# Side-chain swaps in a minibinder against the Xre regulator

The target is the HTH-type transcriptional regulator Xre from Clostridium, or a portion of it: MNTFGDRFKKLRLSRNLTQEQLAEELNERYNYSFSKATISQYENNKRMPEMSAIMKIVDYFKTSLDYLFCNDSYVLKEMSGTYIVDNDLNCIDLEDALTMINNMVVNDKVKVENKELNEAQKQVLLNCLEIAVELVKRNALSKE

The starting design is a 64-residue minibinder: MPKYEFNLSNPADRVLGLLLEIFAALFDNRYARGGKPFSSEREQRFAVRMMRLYIDLMEYLERQ

Here is the predicted structure of the unmutated complex.
């Protein structure tokens, strides 16, 4: 089965690097703090890299997020005999973005300054975000 | 994959940027202790779209 860890390990091995050597190269090139243990955790799917680390990995290996997240197969799948070559993945509706964030806030632990938000605080956050999106939508519709 | 051209004079792009910053923080918080897969293939594809836009935003901000 192809996982993030499997694809990440494949990229490392393609450069003939040990886990320690990869961490050292990434740290030197990007002034970052990878360790051998962290690389091992990524490869074994025990930990996902944070966004800033993902940006460096993508740049270092000249690879894609689709490859790393095993997302390339959906581009090749077709709707009823139609090949979907390019679903503009950079065109996001604000409502869809808000929906994704809502799902993450509801389903995950959310921390602010190392303090976990309770359900009431999560609801306040979600309400504020919804209001911000709604105000932009109303301003856009008023101007046509 | 075409790069999204942010224009932060546009209020919609400012709100999108805010949502992307919040998404990145939630992504990091979700995965601090281990890799948790998204609940569905569609959710994962959408999350990857948001990650691409976040990267485009960070590159835009770096050039400013």
């Amino acid at each position: 089965m192809n996982t993030f860890g499997d694809r990440f390990k494949k990229l490392r091995l393609s450069r003939n690097l040990t886990q320690e050597q990869l961490a050292e190269e990434l740290n030197e090139r990007y002034n970052y703090s990878f360790s051998k243990a962290t690389i091992s955790q990524y490869e074994n799917n025990k930990r996902m890299p944070e966004m800033s680390a993902i940006m460096k990995i993508v740049d270092y290996f000249k690879t894609s997020l689709d490859y790393l997240f095993c997302n390339d197969s959906y581009v090749l799948k077709e709707m009823s005999g139609t090949y979907i070559v390019d679903n503009d993945l950079n065109c996001i509706d604000l409502e869809d973005a808000l929906t994704m964030i809502n799902n993450m806030v509801v389903n995950d632990k959310v921390k602010v300054e190392n303090k976990e938000l309770n359900e009431a605080q999560k609801q306040v956050l979600l309400n504020c975000l919804e209001i911000a999106v709604e105000l932009v939508k109303r301003n856009a519709l008023s101007k046509e | 994959m075409p790069k999204y051209e942010f224009n932060l004079s546009n209020p919609a792009d400012r709100v999108l940027g805010l949502l992307l910053e919040i998404f990145a923080a939630l992504f990091d918080n979700r995965y601090a202790r281990g890799g948790k897969p998204f609940s569905s293939e569609r959710e994962q594809r959408f999350a990857v779209r948001m990650m691409r836009l976040y990267i485009d935003l960070m590159e835009y901000l770096e050039r400013q």

The site is largely nonpolar, with charged residues alongside. Binder helix 1 lies against target I101, M104, L129 and V133 and reaches M48 and E50, while helix 2 covers target M55, L65, F69 and I92.

All structures and binding outcomes here come from computational prediction, and none from experiment. Each variant is compared with its parent, the best design up to that point.

## V15P and R30Y

Predicted affinity falls steeply with V15P and R30Y. In the parent's helix 1, V15 rests against target L94, V133 and V136, and R30 forms a salt bridge with target D108. The variant cannot be placed reliably. Proline may distort the helix and tyrosine lacks the positive charge, so either swap could be responsible.

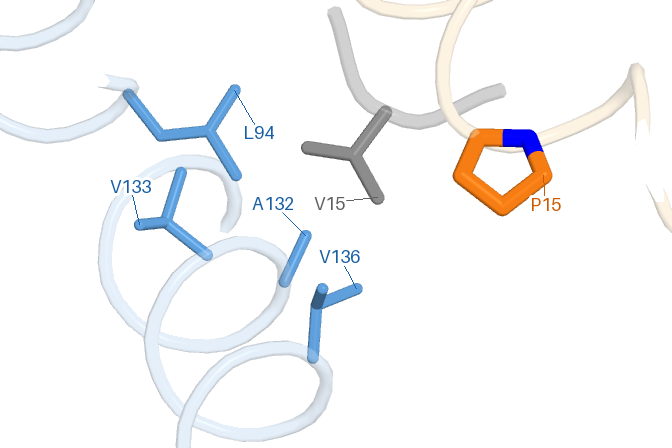
V15P overlaid on the parent's pose near target L94, A132, V133 and V136, with the old side chain gray, the new one orange and target residues blue. Each close-up shows one of several predicted models, with close polar atoms joined by dashes; the discussion ignores those that don't recur across predictions.

## F23Y, F27I and R30K

Combining F23Y, F27I and R30K is predicted to be severely damaging. The parent's F23 contacts target M100 and M104, and its F27 sits among target M48, M51, I54 and F69. No dependable binding mode emerges for the variant. Lysine retains the charge, but an added hydroxyl or a lost ring could disturb the nonpolar packing.

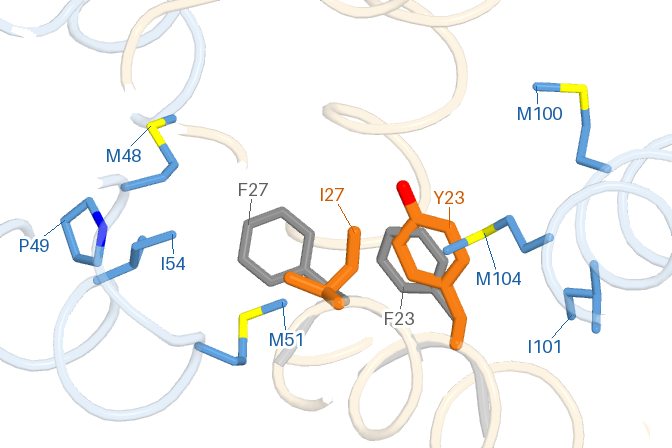
F27I and F23Y with target M48, M51, I54, M100 and M104.

## Y4W, A24E and N29H

Y4W, A24E and N29H are together expected to reduce affinity. In the parent, loop residue Y4 touches target N90, A24 meets target M51, and N29 hydrogen-bonds to the backbone of target K109. The variant's placement is uncertain, although burying glutamate against methionine is one plausible cost.

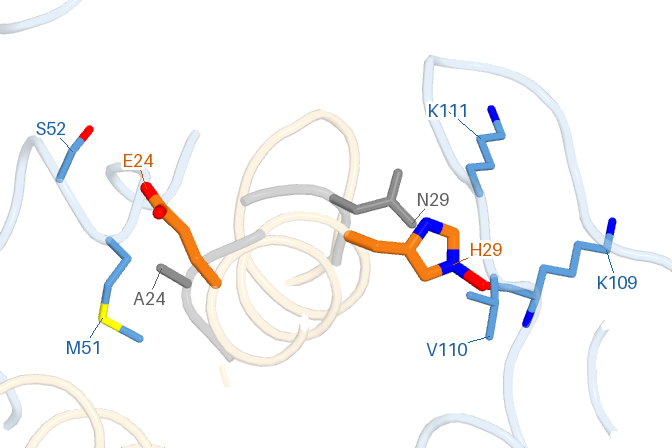
N29H and A24E near target M51, S52, K109 and K111.

## A47F, V48M and L53S

The modelled interface deteriorates greatly with A47F, V48M and L53S. In the parent's helix 2, A47 grazes target M100, V48 contacts target L65, F69 and N71, and L53 lies against target N90 and I92. The new contacts are unresolved. The larger side chains may crowd the interface while serine gives up nonpolar surface.

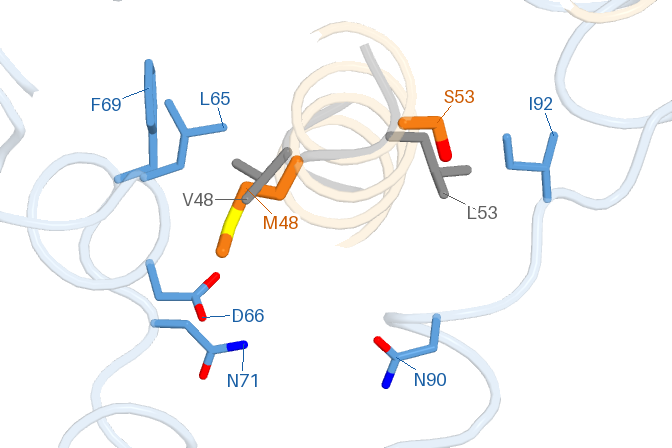
V48M and L53S with target L65, F69, N71, N90 and I92.

## P11R and R30P

With P11R and R30P, predicted affinity is much lower. Binder P11 only brushes target V136, whereas binder R30 pairs with target D108. The variant has no reliable pose, but R30P seems the likelier cause, since it removes that charge and puts proline into helix 1.

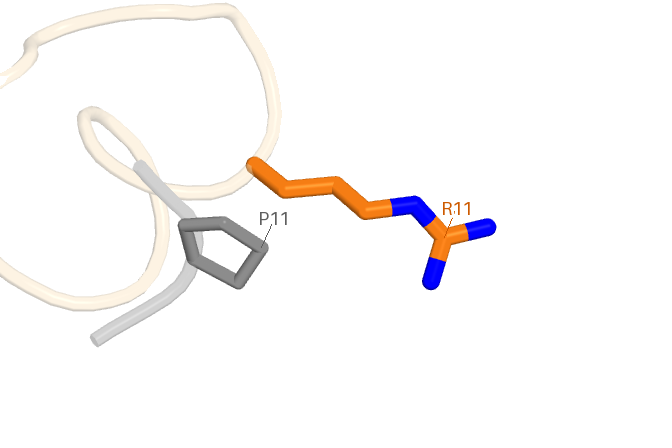
P11R overlaid on the parent's pose, with no target residue near enough to draw.

## Y4R

Predicted affinity rises with Y4R alone. This loop position exchanges contact with target N90 for a salt bridge with target D93, suggesting that a long cationic side chain suits the nearby carboxylate. Elsewhere, binder A32 and R33 engage target E50, while binder F46 loses its packing against target I92 and A97. This variant becomes the parent.

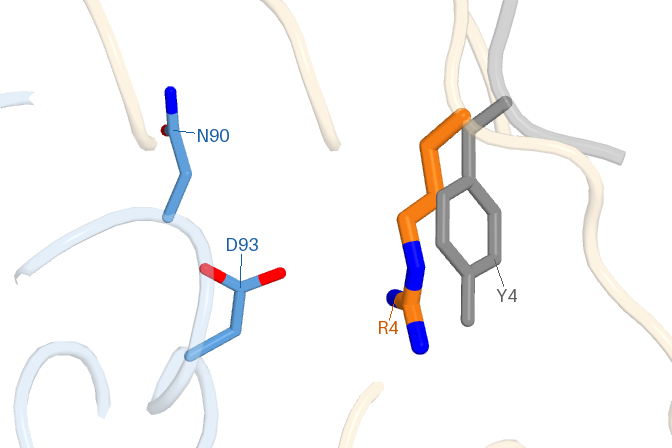
Y4R beside target N90 and D93.

## R4H, F23M and R49N

R4H, F23M and R49N are expected to reduce affinity sharply. Binder H4 loses the bridge to target D93, and binder M23 meets target I101 in place of M51, M100 and M104. Binder N49 gives up a hydrogen bond to the backbone of target L89. The binder shifts, perhaps because several anchors change at once.

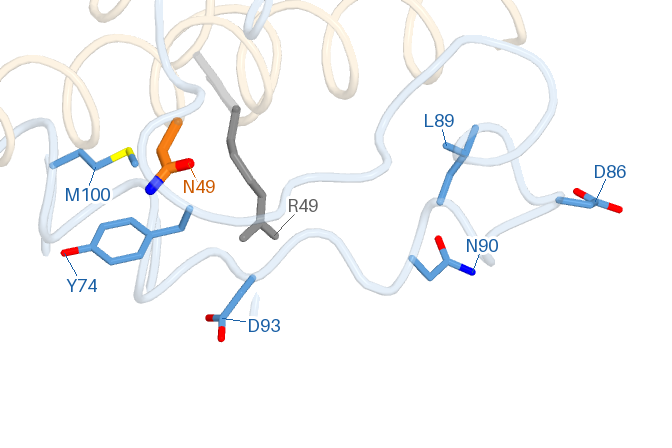
R49N with target L89, N90, D93 and M100.

## D28E and A32L

The pair D28E and A32L is predicted to be damaging. The parent's D28 hydrogen-bonds to the backbone of target M51, despite lying near the like charge of target E50. In the shifted variant, E28 meets target M48, L32 meets target N45, and salt bridges to target E50 and D108 disappear. Longer side chains may fit poorly at this end of helix 1.

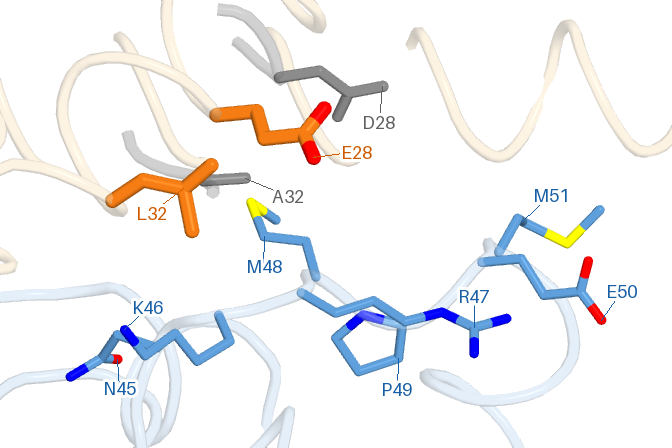
A32L and D28E near target N45, M48, E50 and M51.

## M1R and F23N

Predicted affinity falls far below the parent's with M1R and F23N. Binder M1 is peripheral, but binder F23 nestles among target M51, M100 and M104. The variant finds no convincing placement, plausibly because a small polar amide is a poor substitute for a ring among methionines.

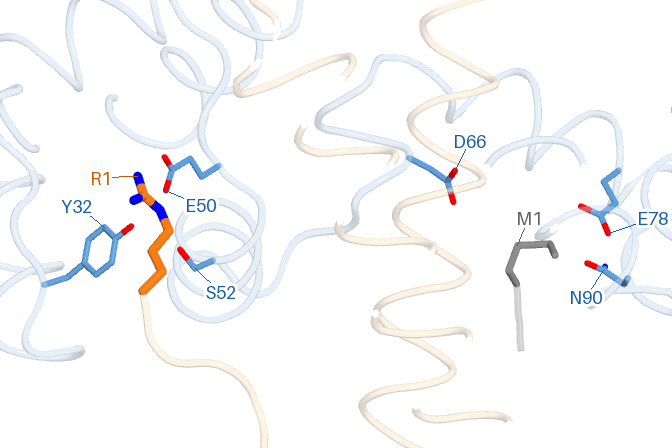
M1R overlaid on the parent's pose, with target residues including D66 and N90.

## M58L

The modelled interface deteriorates with M58L. Both side chains contact target M55 from helix 2, yet binder V15 and L19 lose their distant contacts with target L94 and A97, respectively. The local contacts do not explain the result.

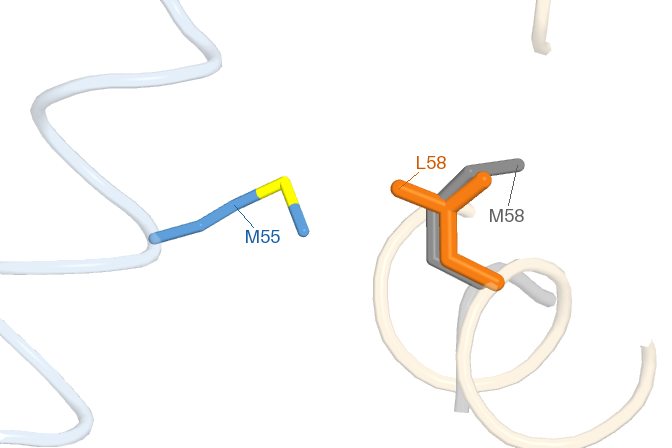
M58L beside target M55.

## F23L, V48G and R52L

Together, F23L, V48G and R52L are predicted to be highly damaging. The parent's V48 touches target F69, and its R52 lies along target L65 while pairing with target D66. The variant's contacts cannot be assigned. Losing the F23 ring, removing the charge and placing flexible glycine in a helix could each contribute.

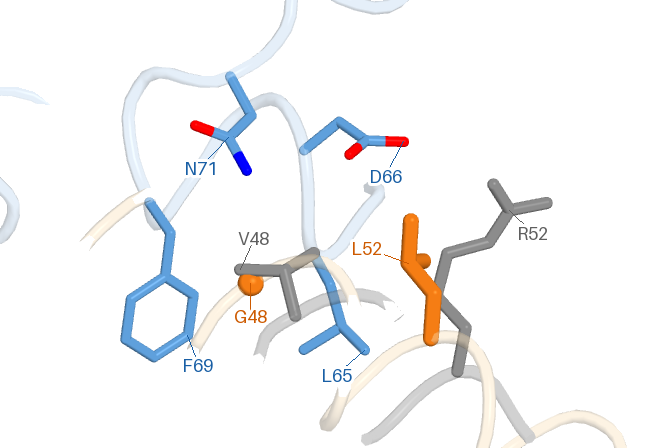
R52L and V48G overlaid on the parent's pose near target L65, D66, F69 and N71.

## R49K and M58E

R49K with M58E is expected to enhance affinity. Binder position 49 trades its packing and backbone hydrogen bond with target L89 for contact with target I92, while binder E58 still meets target M55. The methylene groups of lysine and glutamate may suit these nonpolar neighbours, but neither swap can be credited alone. Both are carried forward.

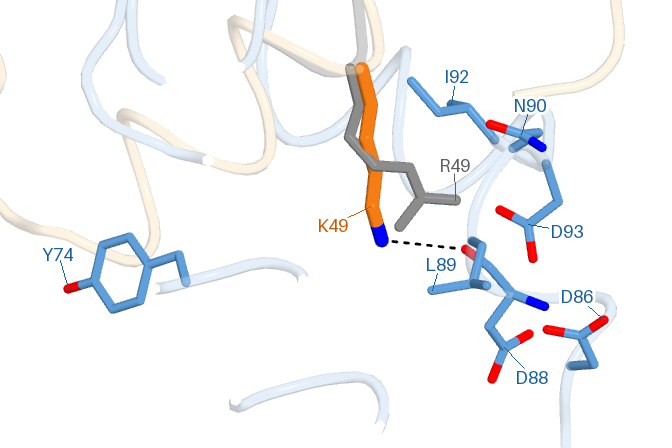
R49K with target D88, L89, N90 and I92.

## D28S, Q44N and F46I

Predicted affinity is lower with D28S, Q44N and F46I. The shorter binder residues S28 and N44 lose hydrogen bonds to the backbones of target M51 and F69, respectively. Binder I46 settles against target D96 and M100, where F46 made only light contact, and the pose moves. The lost bonds may help hold the helices in register.

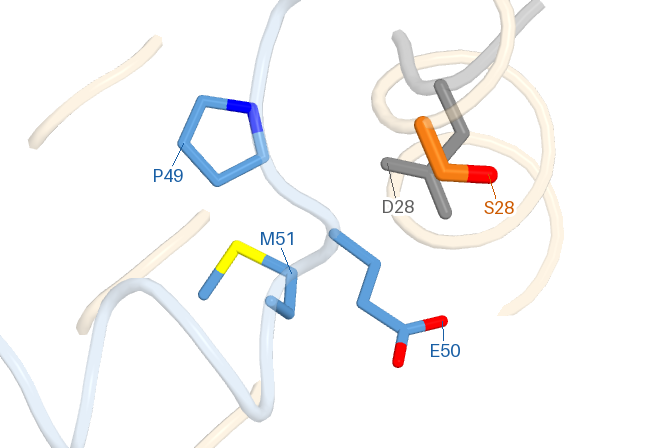
D28S near target P49, E50 and M51.

## M50F

M50F alone is predicted to be strongly damaging. In helix 2, the ring contacts target I92 and A97 just as methionine does, and only small contact changes appear elsewhere. These do not account for so large a loss, though a rigid ring may fit less well than a flexible chain.

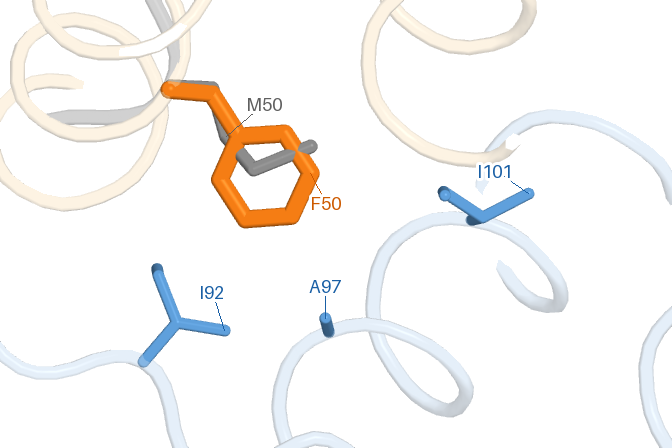
M50F with target I92, A97 and I101.

## F27Y, N29Q and Y31A

The modelled interface improves with F27Y, N29Q and Y31A. Binder Y27 keeps ring contact with target M51 and I54 and adds a hydrogen bond to the backbone of target P49. Binder Q29 bonds to the backbone of target K111 instead of K109, and binder A31 fits against target M48. Binder L18, R33 and F38 also gain contacts with target L129, D108 and M100, respectively.

The added bond and reduced bulk at position 31 may let helix 1 seat more closely, although their effects cannot be separated. All three swaps enter the parent.

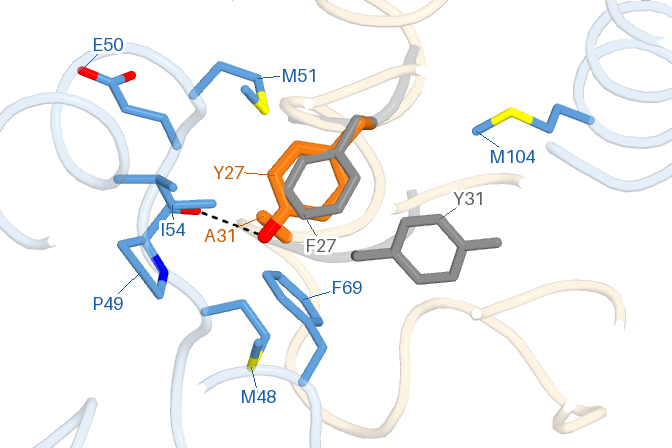
F27Y and Y31A with target M48, P49, E50, M51 and I54.

## R33E

R33E is predicted to be tolerated, with little change either way. Reversing the charge removes a salt bridge to target D108 and leaves binder E33 without a stable partner. That bridge appears dispensable, perhaps because binder R30 also pairs with D108. The parent is retained.

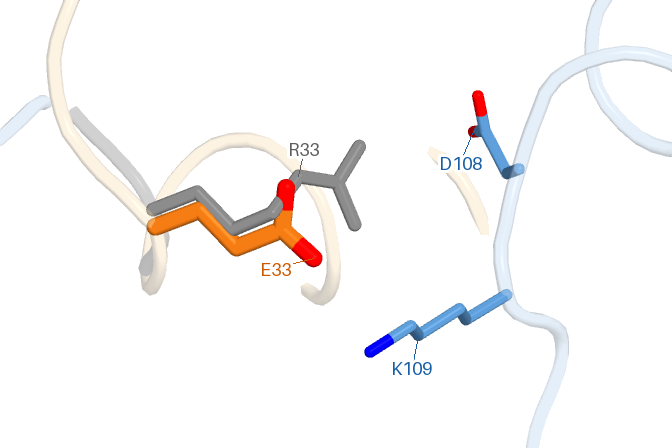
R33E near target D108 and K109.

## E5D, K36E and F46L

Predicted affinity is essentially unchanged by E5D, K36E and F46L. Binder loop positions 5 and 36 make little or no contact in either form. Binder L46 keeps target D96 and M100 but exchanges I92 and A97 for T99. Gains elsewhere, including a restored bridge from binder R4 to target D93, may offset lost packing by binder V15 and L18. These swaps are not carried forward.

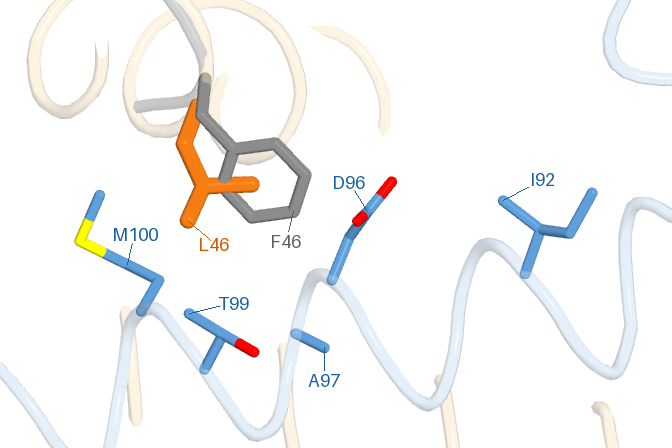
F46L with target I92, D96, A97, T99 and M100.

## The final design and what the target favors

The best design carries Y4R, F27Y, N29Q, Y31A, R49K and M58E. Its interface is modelled with confidence, and its predicted affinity is much higher than that of the starting design.

Its sequence is: MPKREFNLSNPADRVLGLLLEIFAALYDQRAARGGKPFSSEREQRFAVKMMRLYIDLEEYLERQ

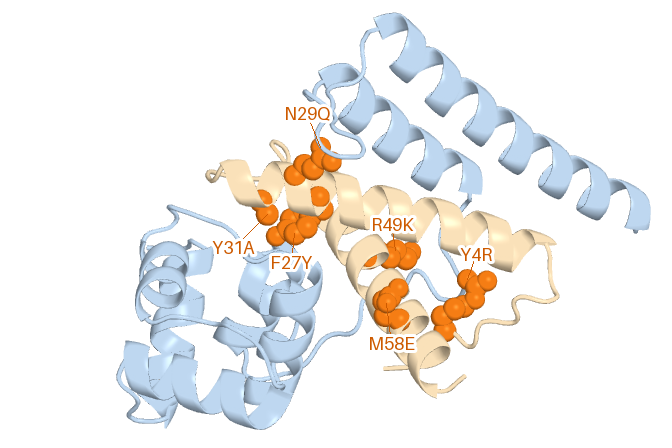
The final complex, with the target pale blue, the binder pale orange and side chains that differ from the start as orange spheres.

The predictions favor a broad nonpolar face across both binder helices. On helix 1, V15, L19, I22, F23 and L26 cover the target surface formed by I101, M104, L129 and V133. On helix 2, V48, M50, M51, L53 and I55 meet target L65, F69, I92 and their neighbours. Single swaps favor methionine over phenylalanine at binder position 50 and over leucine at 58. They also favor arginine over tyrosine at 4, although its salt bridge does not persist in the final model.

Around this face, the models favor side chains that hydrogen-bond to the target backbone, namely binder Y27, D28, Q29 and Q44. They are accompanied by a small A31, by E58, and by positive residues at 30 and 49 facing target D108 and D88. The evidence for these choices comes from combined swaps, as does the apparent tolerance at binder positions 5, 36 and 46. Position 33 accepts a charge reversal on its own.

The predictions disfavor designs that put proline within helix 1, replace binder F23, alter the reach of binder D28 or Q44, or add bulk at binder positions 47, 48 and 50. Of these, only the cost at position 50 is isolated by a single swap.